# Mutating a helical minibinder against a bacterial STAS domain protein

The target is a bacterial STAS domain-containing protein, and its sequence here may represent a single domain. The binding site is mostly helical and mixes nonpolar side chains with charged ones. A 72-residue minibinder addresses it with two helices.

Target sequence: MPEFSVTTEIRDQPRVVIVRTVGYIDDHAGEKIKKVVQALMEKGEKNFLFSFGGSPVINSTGIACLLEVCEEIGFSLQGKVAFCCLSKAIAEVFRMMGITSVYQIYDQEESALPGFSR

Starting binder sequence: DEQAIKLIQFFAKYLFDNVLKMFKDGEMDKKAKKKFIKLLKKLIKRGEKYPDDPKVKKAMKWFKKLLKILEQ

Helix 1 of the binder lies against target Gly74, Phe75, Met97, Ile99 and Val102. Helix 2 runs from target Ser60 and Ala64 to Phe75, meeting the acidic Asp27, Glu31, Glu68 and Glu71. All structures and binding outcomes are computational predictions, with no experiment behind them.

Every mutation is in the binder. Each candidate is compared with its parent, the best design up to that point.

## L7V/I8L

On helix 1, Leu7 rests against target Gly74 and Phe75, and Ile8 also touches Phe75. The L7V/I8L candidate is predicted to bind less well and is set aside. It has no reliable pose from which to read contacts. Both mutations preserve hydrophobicity, so the cause may be side-chain shape around the aromatic ring, although either could be responsible.

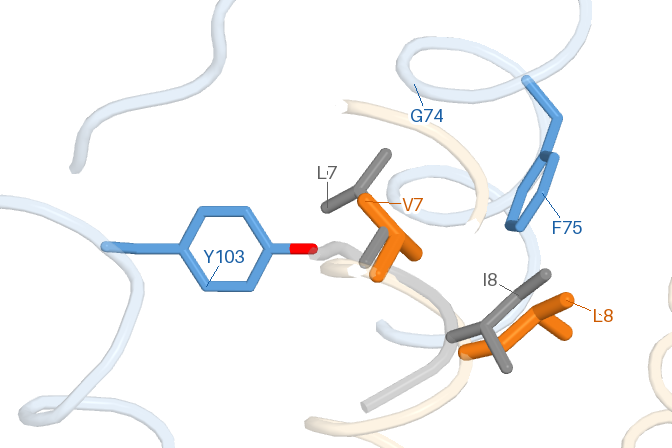
L7V/I8L near target Gly74, Phe75 and Tyr103, with old side chains in gray, new ones in orange and target residues in blue. Only one of the repeated predictions is pictured each time, with dashes for its possible hydrogen bonds; the text goes by what most predictions agree on, which may be fewer bonds.

## K38I/L39G

On helix 2, Lys38 forms a salt bridge with target Glu68 while lying near the like-charged Lys34, and Leu39 contacts target Glu71. With K38I/L39G, the modelled association deteriorates sharply, and the parent stays. The binder cannot be placed with confidence. Isoleucine forfeits the ion pair, while glycine removes a packing side chain and tends to destabilize helices, so both may contribute.

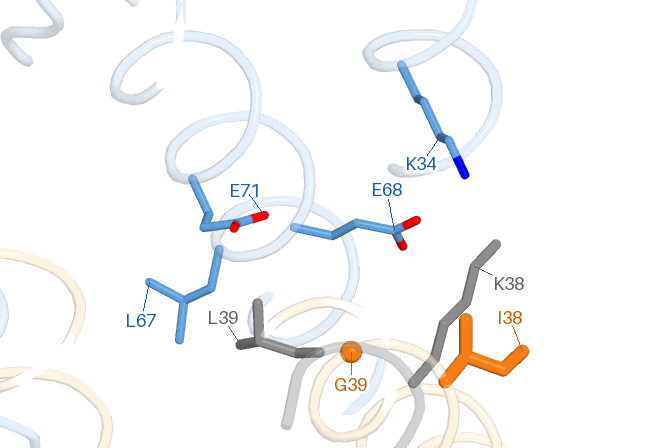
K38I/L39G beside target Lys34, Leu67, Glu68 and Glu71.

## N18K/A32G

Asn18, on helix 1, touches target Met97 and hydrogen-bonds to its backbone. Ala32, on helix 2, sits against target Ser60 and Thr61. The prediction for N18K/A32G is that binding deteriorates, and the pair is dropped. No dependable arrangement emerges. Lysine may be too long to reproduce the backbone bond, and glycine may loosen the second helix.

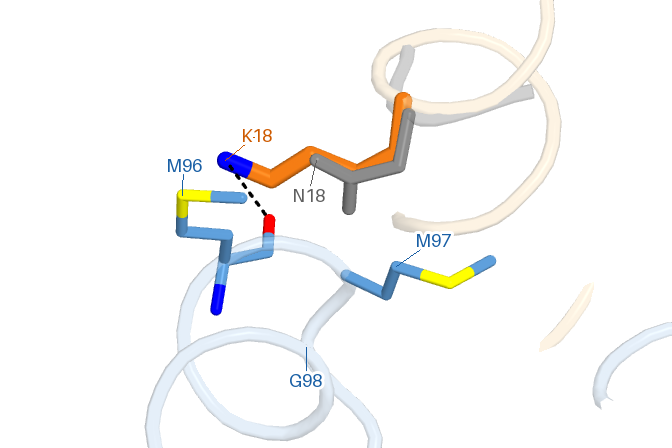
N18K near target Met96, Met97 and Gly98.

## F11I/N18I

Phe11, on helix 1, leans on target Glu71 and Phe75, and Asn18 supplies the bond to the target's Met97 backbone. F11I/N18I pushes predicted binding downward and is not kept. The pose is uncertain. Isoleucine has neither the broad face of phenylalanine nor the hydrogen-bonding amide of asparagine, and either loss could matter.

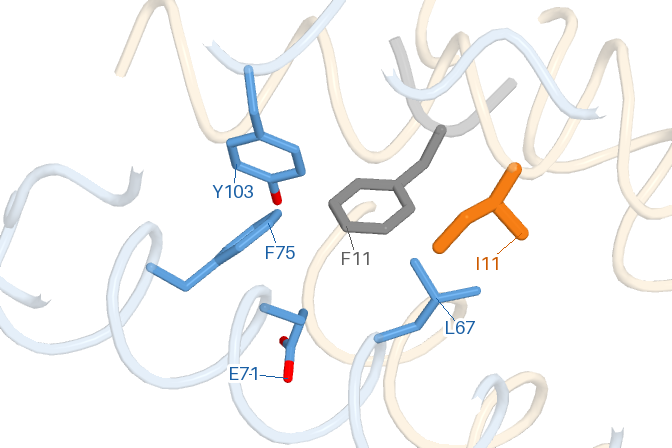
F11I among target Leu67, Glu71, Phe75 and Tyr103.

## I8W/F10W

Ile8 contacts target Phe75, while Phe10, also on helix 1, covers target Ile99 and Val102. The model estimates that I8W/F10W diminishes binding, so the parent remains. The complex does not settle into a credible geometry. One or both bulky indole rings may crowd the interface, even though its surface here is nonpolar.

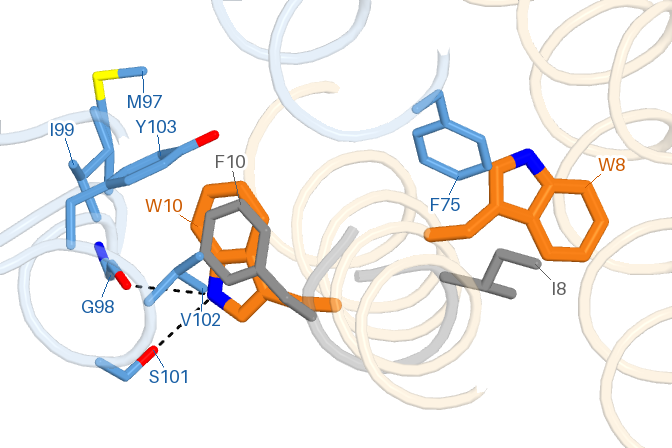
I8W/F10W with target Phe75, Ile99, Val102 and neighboring residues.

## A4W/F11M

Ala4, near the start of helix 1, touches target Phe75, and Phe11 meets both Glu71 and Phe75 of the target. The A4W/F11M candidate is expected to bind about as well as the parent and does not replace it.

Trp4 lies against target Glu71, Gly74 and Phe75 and hydrogen-bonds to Glu71, whereas Met11 only grazes target Leu67. Binder Leu7 shifts to target Glu71 and Val102, and both it and Ile8 leave Phe75. The new contacts appear to replace old ones with no net benefit.

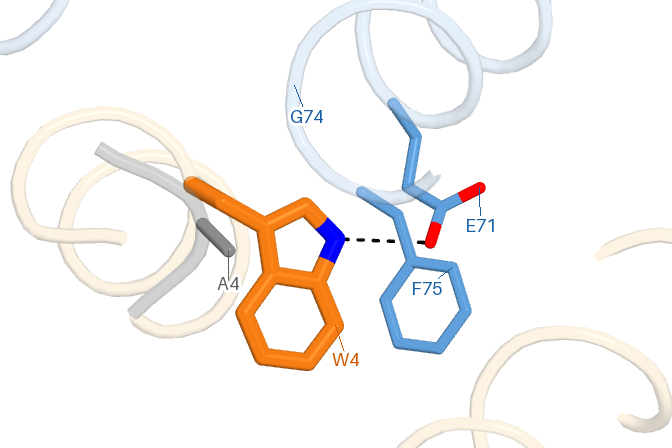
A4W near target Glu71, Gly74 and Phe75, with the old binder superimposed on the new pose.

## E27V/R46M

Glu27, in a binder loop, only brushes target Ser60. Arg46, on helix 2, forms a salt bridge with target Glu71, rests on Phe75 and hydrogen-bonds to Ser76. With E27V/R46M, the computed association weakens, and the candidate is discarded. Its placement is unresolved. Methionine cannot replace arginine's charged interactions, which makes R46M the likelier cause, though the loop mutation is not excluded.

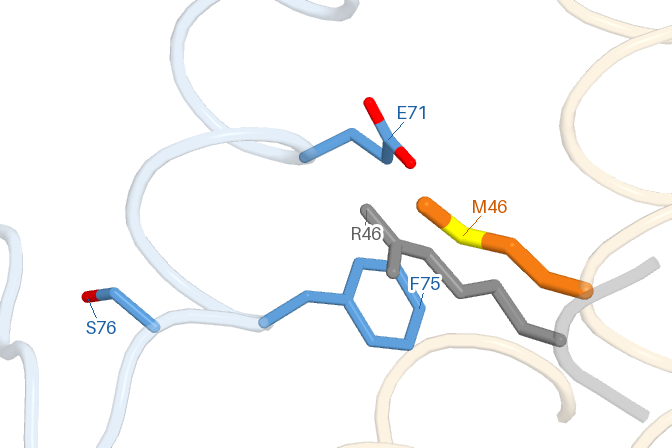
R46M beside target Glu71, Phe75 and Ser76.

## F10Y/A32S

Phe10 contacts target Ile99 and Val102, and Ala32 contacts target Ser60 and Thr61. Each mutation adds a hydroxyl group. For F10Y/A32S, predicted binding holds steady, and the parent is retained. Tyr10 keeps only target Val102, while Ser32 hydrogen-bonds to target Ser60. Binder Lys31 and Leu39 pick up target Thr61 and Leu67, respectively. The new bond may bring little because its partners could equally bond with water.

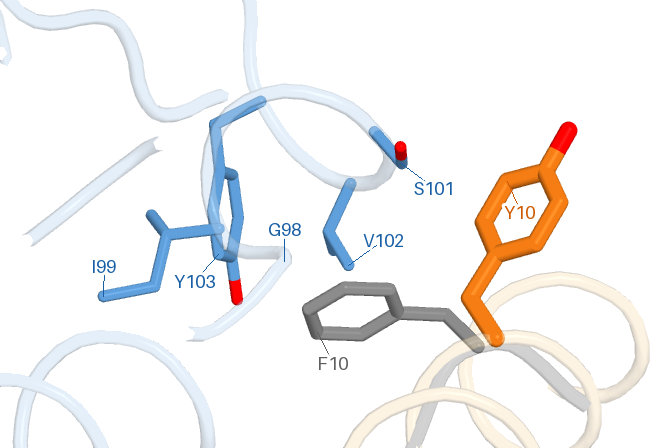
F10Y near target Gly98, Ile99, Ser101, Val102 and Tyr103.

## F10D/M22V

Phe10 lies over target Ile99 and Val102, and Met22, farther along helix 1, touches target Ser60. F10D/M22V moves predicted binding upward, and this candidate becomes the parent.

Asp10 retains target Val102, and Val22 makes marginal contact with target Met97. Binder Phe36 gains target Leu67 and Met97, and Lys42 forms a salt bridge with target Glu71. Meanwhile, binder Phe11 loses target Glu71 and Phe75, and Lys38 no longer packs against Glu68. Aspartate is not an obvious partner for valine, so the benefit may come from smaller side chains letting the helices reseat. Neither mutation can be credited alone.

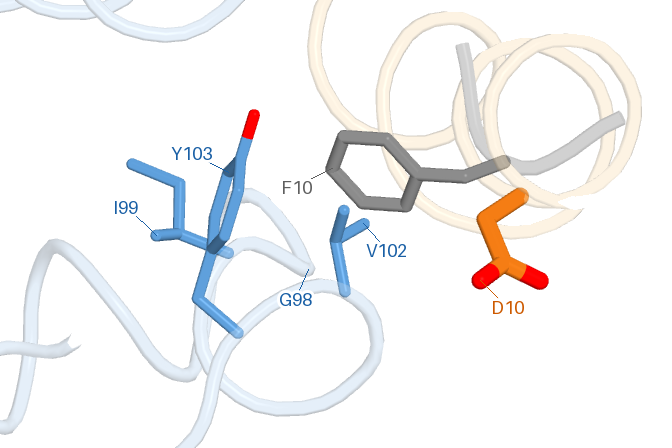
F10D near target Gly98, Ile99, Val102 and Tyr103.

## Q3T/L7W

In the new parent, Gln3 on helix 1 hydrogen-bonds to the backbone of target Gln78 and Gly79, and Leu7 still meets target Gly74 and Phe75. The model estimates that Q3T/L7W greatly diminishes binding, and it is not adopted. No trustworthy pose is found. Threonine may fall short of the target backbone, and tryptophan may be too large where the binder approaches Gly74.

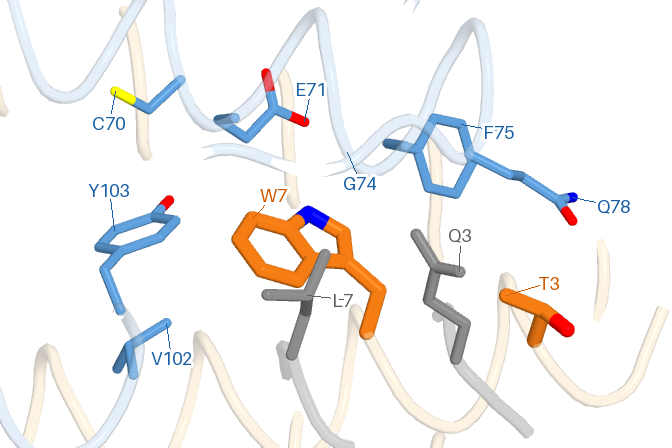
Q3T/L7W with target Gly74, Phe75, Gln78 and surrounding residues.

## L7V/K21R

Leu7 sits on target Gly74 and Phe75, while Lys21, on helix 1, has no consistent target contact. The L7V/K21R candidate is predicted to bind much like the parent, which stays. Val7 preserves both contacts, and Arg21 just reaches target Met96. Binder Phe11, Leu43 and Arg46 gain packing against target Glu71, but Leu43 leaves Phe75. Valine thus seems tolerable here, suggesting that I8L contributed to the earlier L7V/I8L decline, albeit in a different parent.

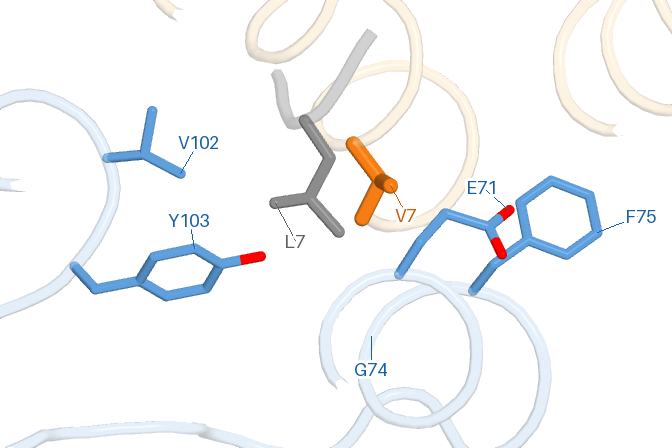
L7V near target Glu71, Gly74, Phe75, Val102 and Tyr103.

## L7M/I8Y

Leu7 and Ile8 are the aliphatic pair facing target Phe75, with Leu7 also touching Gly74. With L7M/I8Y, the predicted association deteriorates markedly, and the parent is unchanged. The binder's position is poorly defined. Every candidate altering position 8 has now lost ground, consistent with a preference for isoleucine's shape, although each carries a second mutation.

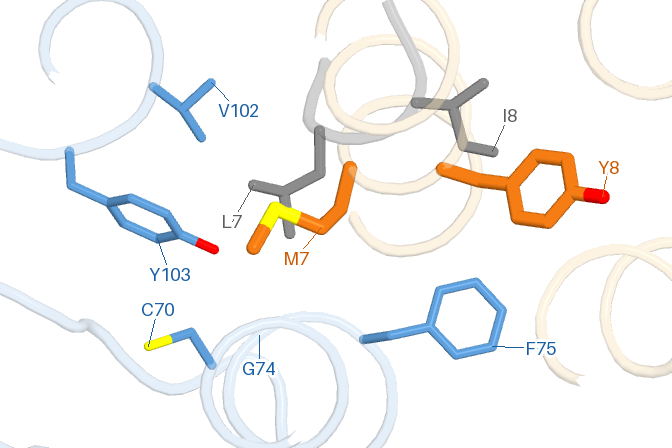
L7M/I8Y near target Cys70, Gly74, Phe75, Val102 and Tyr103.

## L7V/N18L

Leu7 contacts target Gly74 and Phe75. In this parent, Asn18 touches target Met97 without the backbone hydrogen bond. The prediction for L7V/N18L is a large loss of binding, and the pair is rejected. No reliable complex results. Because Val7 is tolerated alongside Arg21, suspicion falls on N18L. Lysine, isoleucine and leucine at position 18 all accompany declines, suggesting that a compact polar amide suits this spot.

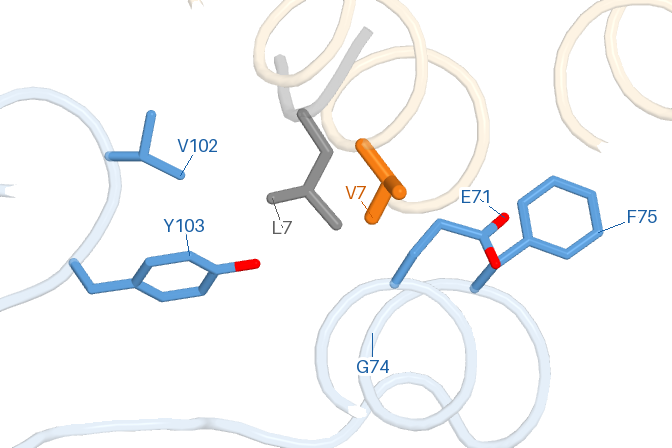
L7V with target Glu71, Gly74, Phe75, Val102 and Tyr103.

## Y14W/F23T

On helix 1, Tyr14 touches target Ser101, and Phe23 has no persistent target contact. Y14W/F23T pushes computed binding far downward and is not carried forward. The pose cannot be established. The rigid indole may fit poorly near the target, or removing Phe23 may disturb the binder's own packing.

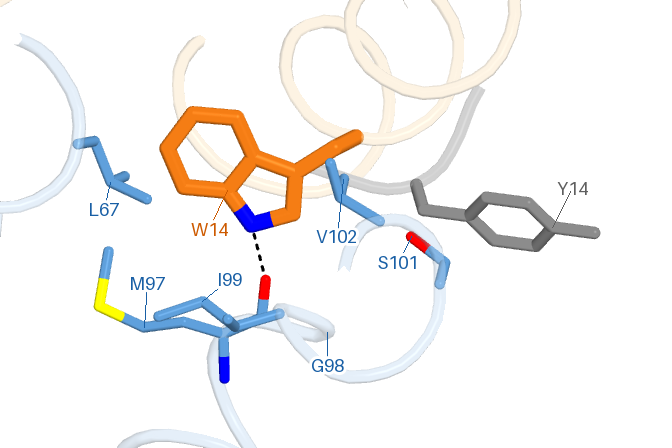
Y14W near target Leu67, Met97, Gly98, Ile99, Ser101 and Val102.

## D1K/R46V

Asp1, at the binder's N-terminus, hydrogen-bonds to target Gln78. Arg46 pairs with target Glu71 and lies against Phe75. The model estimates that D1K/R46V severely diminishes binding, so the parent stands. There is no well-supported pose. As with R46M, a nonpolar replacement removes the salt bridge, a plausible shared cause, though the terminal charge reversal may add to the loss.

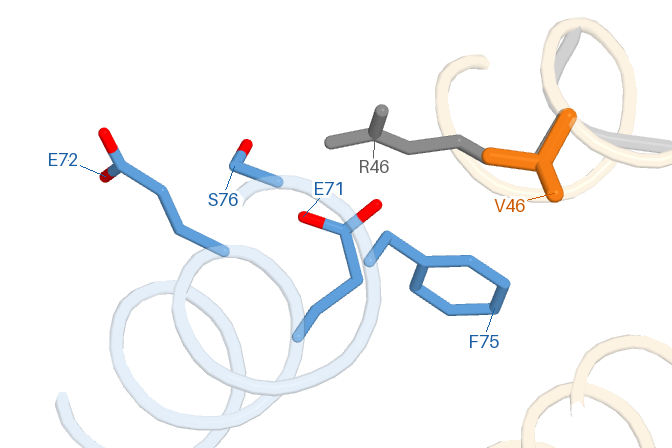
R46V near target Glu71, Glu72, Phe75 and Ser76, with the variant superimposed on the parent's pose.

## Y14M/M28I

Tyr14 contacts target Ser101, while Met28, in a binder loop, makes no lasting contact with the target. The Y14M/M28I candidate is predicted to bind far better and becomes the parent.

Met14 nestles among target Leu67, Gly98, Ile99 and Val102, and Ile28 remains off the interface. Binder Phe11 gains target Cys70 and Glu71, and Asn18 recovers its bond to the Met97 backbone. Binder Leu15 and Phe36 give up target Leu67, and Phe36 also loses Met97. Flexible, nonpolar methionine probably fits this hydrophobic patch better than tyrosine or tryptophan, although an indirect contribution from M28I remains possible.

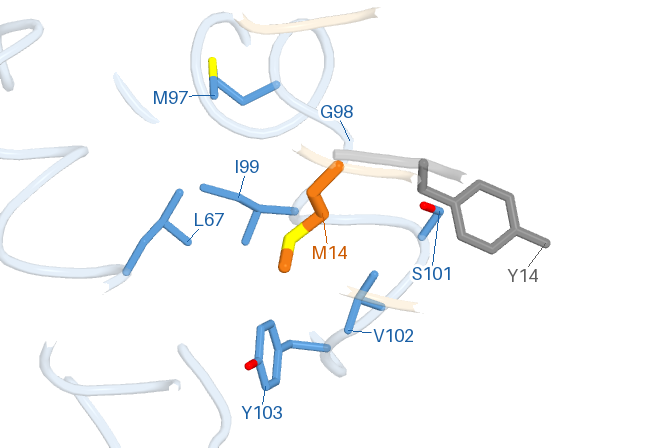
Y14M among target Leu67, Gly98, Ile99, Val102 and their neighbors.

## L7V/L43A

Leu7 touches target Gly74 and Phe75, and Leu43 meets Phe75 from helix 2. With L7V/L43A, the modelled association falls steeply, and the parent is kept.

Val7 holds both contacts, but Ala43 no longer engages the target. Binder Gln3 gains contacts with target Gly74, Gln78 and Gly79, while binder Phe11, Val22 and Phe23 lose target Cys70, Met96 and Ser60, respectively. L43A is the likelier cause. However, Leu43 also leaves Phe75 in L7V/K21R without penalty, so its bulk may matter more for supporting the helices than for that one contact.

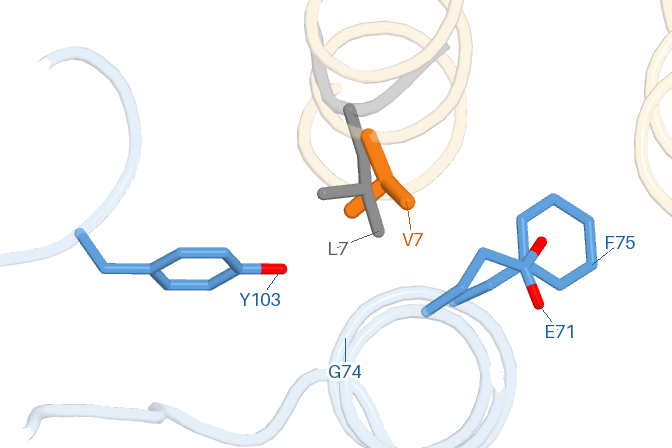
L7V beside target Glu71, Gly74, Phe75 and Tyr103.

## F10D/Y14M/M22V/M28I and what the target favors

The best design overall combines F10D/M22V with Y14M/M28I. It is predicted to bind far better than the starting design, with a confidently modelled interface.

Final binder sequence: DEQAIKLIQDFAKMLFDNVLKVFKDGEIDKKAKKKFIKLLKKLIKRGEKYPDDPKVKKAMKWFKKLLKILEQ

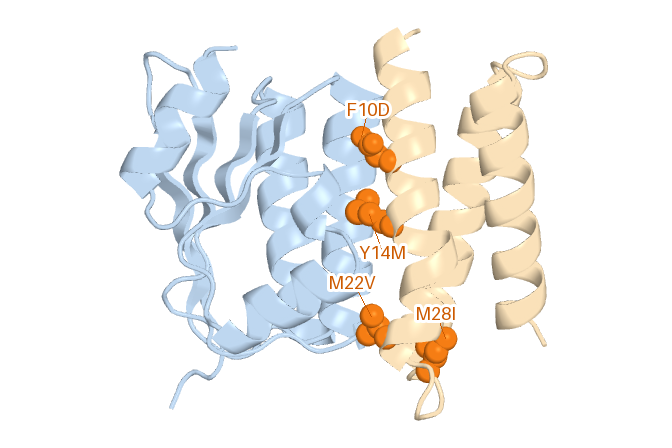
The whole final complex, with the target in pale blue, the binder in pale orange and side chains that differ from the start as orange spheres.

The predictions favor nonpolar coverage of two target regions. One is Phe75, surrounded by binder Ala4, Leu7, Ile8 and Leu43. The other is the patch formed by Leu67, Gly98, Ile99 and Val102, which suits a flexible side chain such as binder Met14. Nearby, binder positions 10 and 22 accommodate the smaller aspartate and valine, and Phe11 lies against target Cys70 and Glu71.

They also favor well-placed polar groups. Binder Asn18 bonds to the target's Met97 backbone, and the basic residues of helix 2 match the target's acids: Lys31 with Asp27, Lys35 with Glu31, and Lys42 and Arg46 with Glu71.

Since all mutations come in pairs, the cautions for single positions are inferences. The predictions disfavor large aromatics at binder positions 7, 8 and 14, replacement of Asn18, nonpolar residues in place of Arg46, glycine in helix 2, and truncation of Leu43.